Client: A phenylalanine sits amid the arginine-rich strands of my target, an archaeal coenzyme Q-binding COQ10 START domain protein.

The target sequence: MAVYERTTRVRAPFEEVWEFHATTDGLVALTPNWLGLKVEEVTGPDGEPDPAELVEGSEIQLSLRPFGVGPRRRTKSVIVERREQDGTAFFRDRMVEGPFSEWLHTHAFYAGEDDTIVRDRVEYELPGGAPGRLAARAMVVGMAPMFRYRHRRTRELLED

My starting minibinder: MEKPEIKVEISEDGDFVIIEFNTTDPEYLEKYREAFKKATGLNRPILPIDGHAYFVIDKDKLDEFLKEI

Predicted complex (target, then binder):
């Protein structure tokens, strides 16, 4: 099991930051272009298409084509937990179809006075035993730029 | 164990600190909430994540927070 974490400060109100991250548009805006992200389908917990908000049980089908090369790779993730309590919120998604044998992404948000702390934590594992564990440890090299981009874009889009 | 373990992580930019407590005990959570309020002036409820509580605090307020816990 490998873990990646990154935290940043966004100089925007908690409600605005939290709301932005609860949407498909937010996901797209925060993903580097070189990943070739495409949203294939989003459904709510009762199968409702294109829900306004990604609540617990929502399913998100994506595809990626890194650097525009090779076959397009599809994934399916589920929001497995979403909680909000005054000034603190988080949601979690698991990848139920895709290249990871384990993937749990926690998106956490903590209100400051006029700002918001955003924390991303990914616990992940690749299949294949010892070779898979080694590959997962090396994958941090690719994850760090993605989350640095994600956090920078969050600040660019939401800070005045 | 009566007192929770504490993990401290300094942000990549170095201007704030993430503090993690491994507890769901309401007595400790309330004590830490009060310490946080004293150090920062903010009255924030604690939302445990998988039995862990988290605070994010400016680096220059860390020493005051730690004195109170």

How do they meet?

Consultant: Every structure and binding effect here is predicted by computation, not measured. Binder L47 and I49 rest on that phenylalanine, target F90. Binder F16, I18, Y54 and V56 cover nearby strands, while binder E9, E12 and D50 pair with target R119, R6 and R92. Each variant is compared with the parent sequence, the best design so far.

Client: What does R44I+F55Y do?

Consultant: Predicted affinity rises sharply, and this becomes the parent sequence. Binder R44 hydrogen-bonds to the backbone of target A111 and G112; I44 instead lies against G87 and A111. Neither residue at binder position 55 makes steady contact. Nonpolar packing may help, but the changes arrive together, so neither earns sole credit.

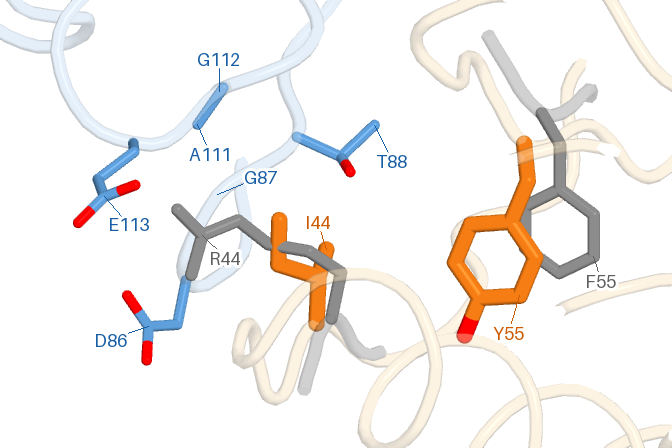
R44I+F55Y, with old side chains gray, new ones orange, and target residues, including G87 and A111, blue. Only one of the repeated predictions is pictured each time, with dashes for its possible hydrogen bonds; the discussion ignores those that don't recur across predictions.

Client: And I44A?

Consultant: A large predicted loss. Alanine gives up the contacts with target G87 and A111, suggesting that this loop position needs a longer reach.

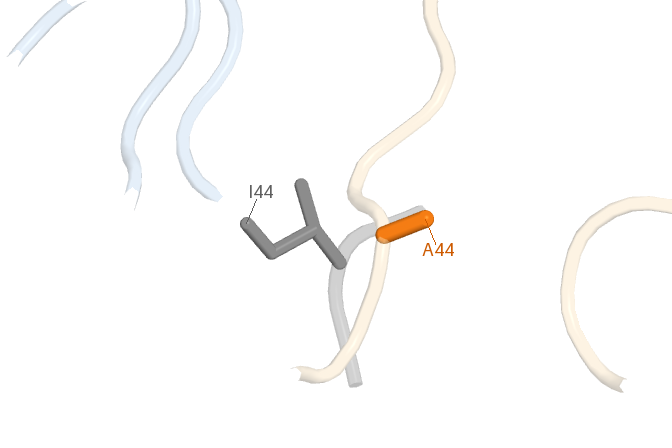
I44A, with the old binder laid onto the new pose.

Client: What about L42F, in the same loop?

Consultant: Predicted affinity falls steeply. Leucine touches target G112 and E113; phenylalanine keeps only E113, and the binder shifts, perhaps to accommodate the ring.

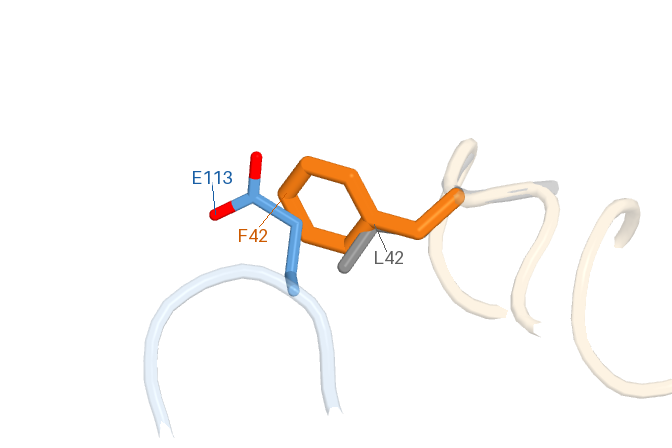
L42F beside target E113, with the old binder laid onto the new pose.

Client: How does D50N fare?

Consultant: It is far inferior by the score. Binder D50, in a loop, forms a salt bridge with target R92 but lies near negative E123. Asparagine hydrogen-bonds to both instead, while binder D15 loses its backbone hydrogen bond to target R9. Which difference matters is unclear.

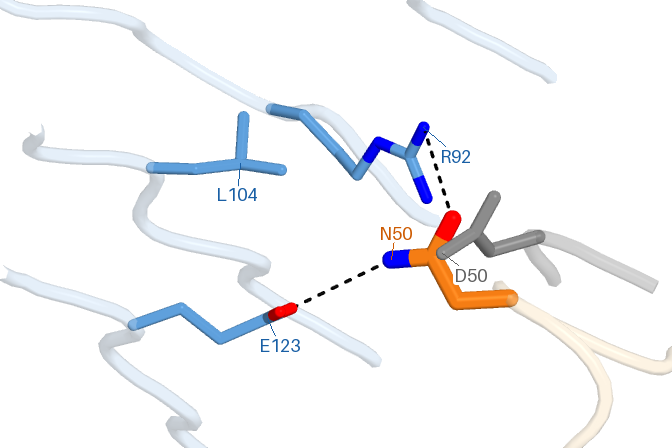
D50N with target R92, L104 and E123.

Client: And I46V?

Consultant: Predicted affinity falls. Either loop residue only grazes target Q85. Binder D50 stops packing against target R92, but the local contacts offer no explanation.

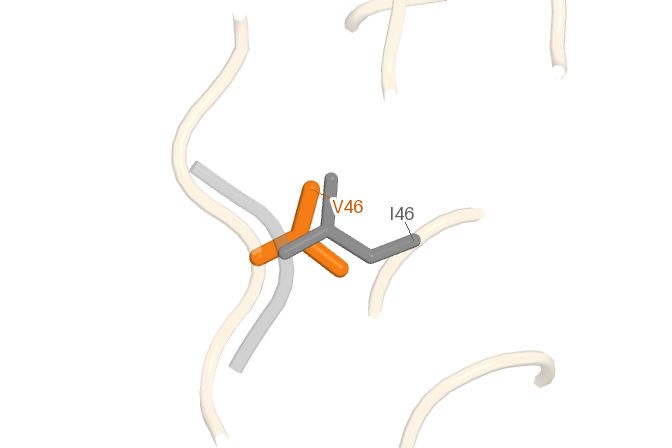
The binder's I46V change.

Client: What happens with D50G?

Consultant: Predicted affinity is about level. Glycine drops the salt bridge and scarcely reaches target R92. The bridge thus seems dispensable, and lost charge alone cannot explain D50N.

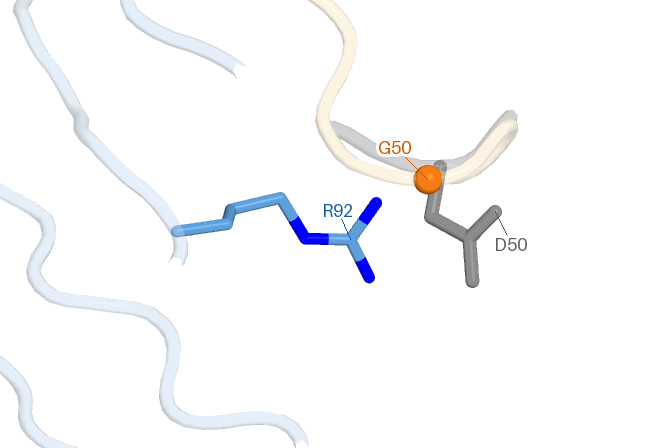
D50G beside target R92.

Client: And D15H+D50Q?

Consultant: That brings a large predicted loss. Binder loop residue D15 holds target R9 through a salt bridge and a backbone hydrogen bond; histidine keeps neither. Binder Q50 meets target R92 with a hydrogen bond in place of the salt bridge. Either change could be responsible.

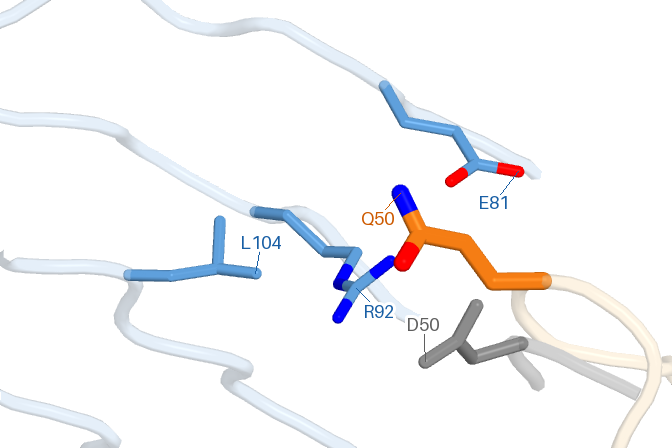
D50Q with target E81, R92 and L104.

Client: What of N43A+D58W?

Consultant: Predicted affinity falls sharply. In the parent sequence, binder loop residue N43 brushes target D86, and strand residue D58 pairs with target R9. The variant cannot be placed reliably, so blaming the lost charge pair is only a guess.

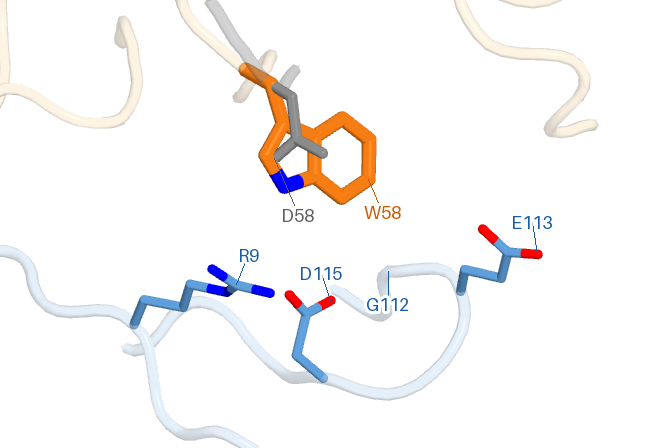
D58W with target R9, E113 and D115.

Client: How about I49T?

Consultant: Far inferior by the score. Isoleucine on the binder's third strand leans on target F90; with threonine, no dependable arrangement emerges. A smaller, more polar side chain probably covers that ring poorly.

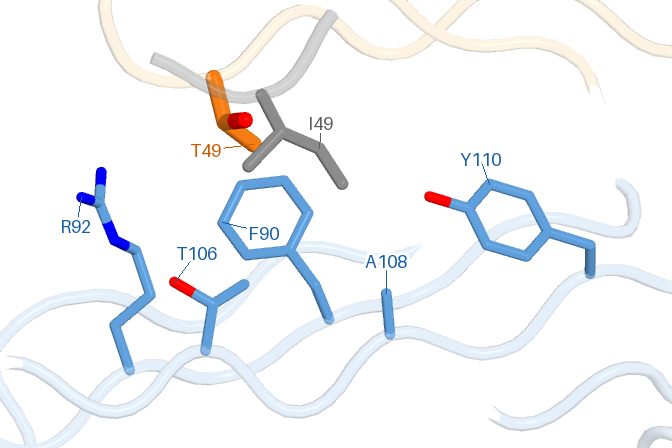
I49T with target F90, R92 and T106.

Client: And F16L+L47Y?

Consultant: A predicted loss. On the binder's second strand, L16 retains target T8, R9 and I117 but loses T7. On the third, Y47 keeps target F90 and hydrogen-bonds to R83, but leaves E84 and T88. The lost packing may outweigh the new bond, though the changes cannot be separated.

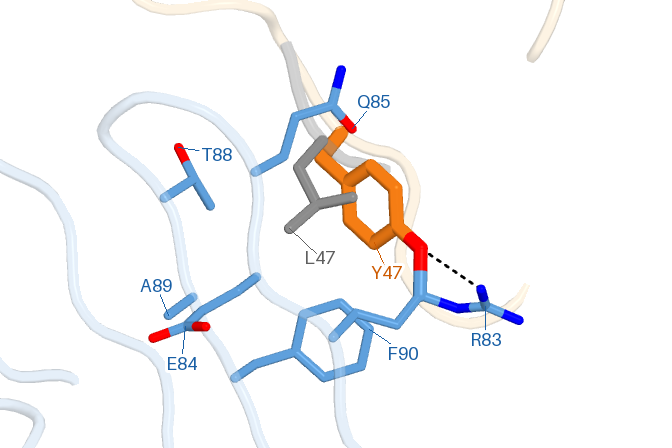
L47Y with target R83, Q85, T88 and F90.

Client: What does P45G do?

Consultant: Predicted affinity rises, and the change joins the parent sequence. Proline only skims target Q85, D86 and T88, whereas glycine's backbone hydrogen-bonds to T88 and the D86 backbone. Glycine has flexibility and an amide hydrogen that proline lacks, which may let the loops meet. Binder R33 also gains a salt bridge with target D86.

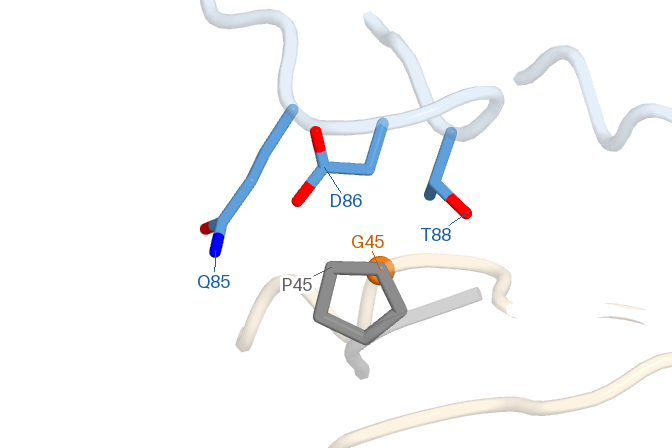
P45G with target Q85, D86 and T88.

Client: And F16D?

Consultant: The predicted loss is large. Phenylalanine spans target T7, T8, R9 and I117. Aspartate keeps only R9, forming a salt bridge, and sits near the target's negative D115. Broad packing appears more valuable here than a charge pair.

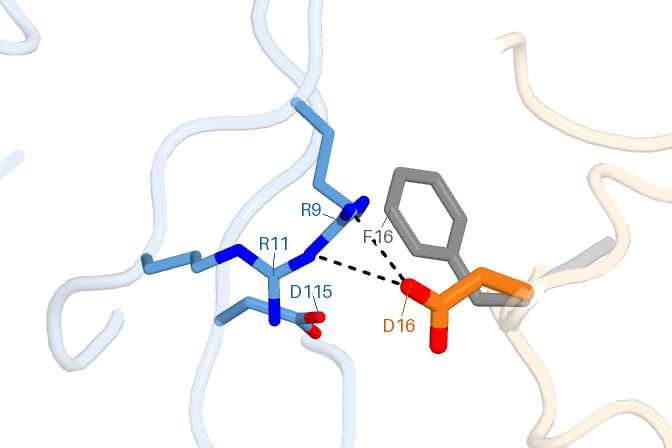
F16D with target R9, R11 and D115, the old binder laid onto the new pose.

Client: How does I46P compare?

Consultant: It is superior by the score and is carried forward. Isoleucine grazes target Q85, and proline has no lasting contact. Elsewhere, binder E12 gains target Y4 and binder D13 pairs with target R6, although the bond between binder G45 and target D86 goes. Proline may act indirectly by shaping the loop.

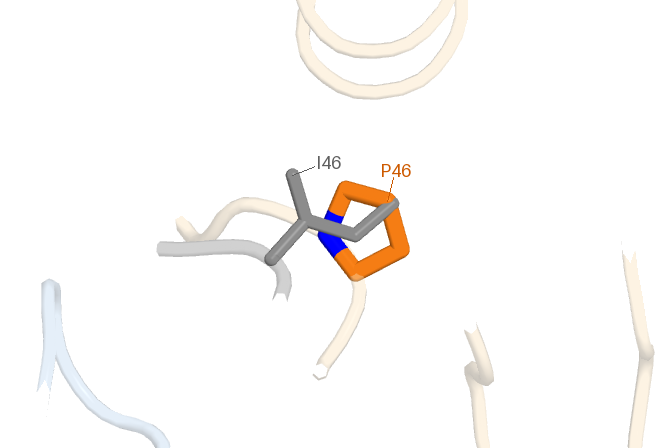
The binder's I46P change.

Client: What about L47F?

Consultant: Predicted affinity falls a long way. Leucine nestles among target T88, A89, F90, A108 and Y110; phenylalanine reaches only F90 and Y110. A flat ring seems to fit less well than a branched chain, consistent with the variant carrying L47Y.

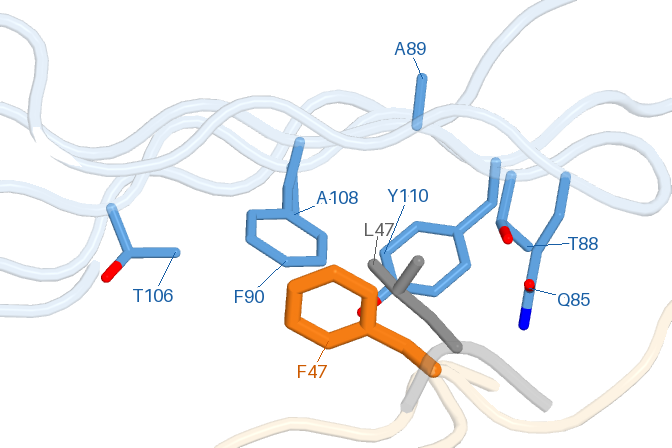
L47F with target T88, A89, F90, A108 and Y110.

Client: And I49W?

Consultant: Essentially tied by the score, so isoleucine stays. Tryptophan extends beyond target F90 to R92, T106 and A108, while binder D13 loses target R6. There is apparently room for bulk, but no net reward.

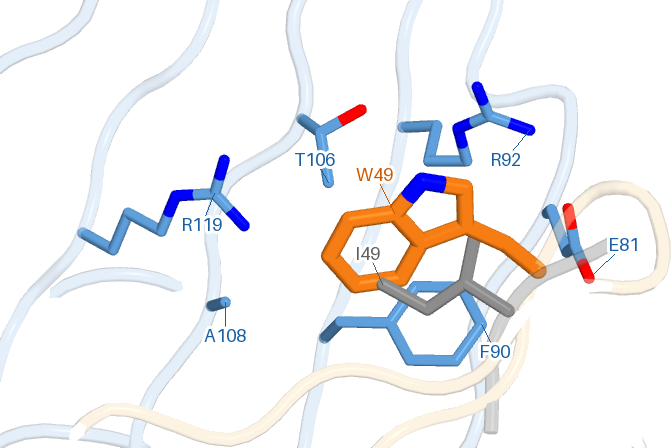
I49W with target F90, R92, T106 and A108.

Client: What comes of I49H+D58Q?

Consultant: A large predicted loss. The changes replace a nonpolar partner of target F90 and the charged partner of target R9. The modelled complex is too uncertain to show new contacts, and either change may contribute.

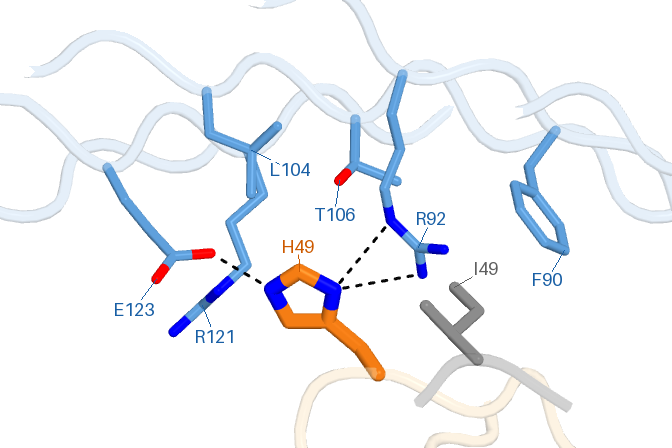
I49H with target F90, R92 and T106.

Client: And I18Y+I49L?

Consultant: Predicted affinity falls. On the binder's second strand, Y18 keeps target R119 and adds hydrogen bonds to E5 and T7. Binder L49 keeps target F90 and adds R92. However, binder E12 loses target Y4 and R6, which may offset those additions; neither change is isolated.

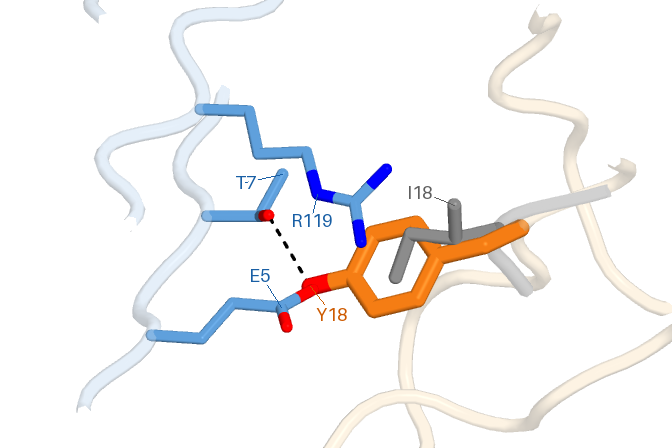
I18Y with target E5, T7 and R119.

Client: Which design is best overall?

Consultant: The one carrying R44I+P45G+I46P+F55Y, with a large predicted gain over the start and a confidently modelled interface.

Its sequence: MEKPEIKVEISEDGDFVIIEFNTTDPEYLEKYREAFKKATGLNIGPLPIDGHAYYVIDKDKLDEFLKEI

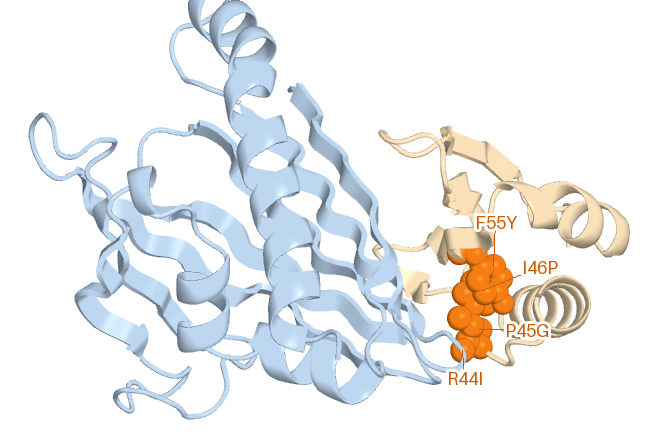
The whole final complex, target pale blue and binder pale orange, with side chains that differ from the start as orange spheres.

Client: So what does this target want from a binder?

Consultant: The predictions favor well-fitted nonpolar side chains across its strands: leucine at binder position 47 against target F90 and Y110, a sizeable hydrophobic residue at 49 against F90, and phenylalanine at 16 across target T7 to R9 and I117. Facing the target's loops, they favor binder L42 and I44, followed by glycine and proline, probably for backbone shape.

Acidic binder residues E12, D13 and D58 meet target arginines R6 and R9, though none is tested alone. Binder position 50 accepts aspartate or glycine, but asparagine fares badly.

The predictions argue against rings at binder positions 42 and 47, alanine at 44, aspartate at 16 and threonine at 49, and against assuming that extra contacts alone make a better design.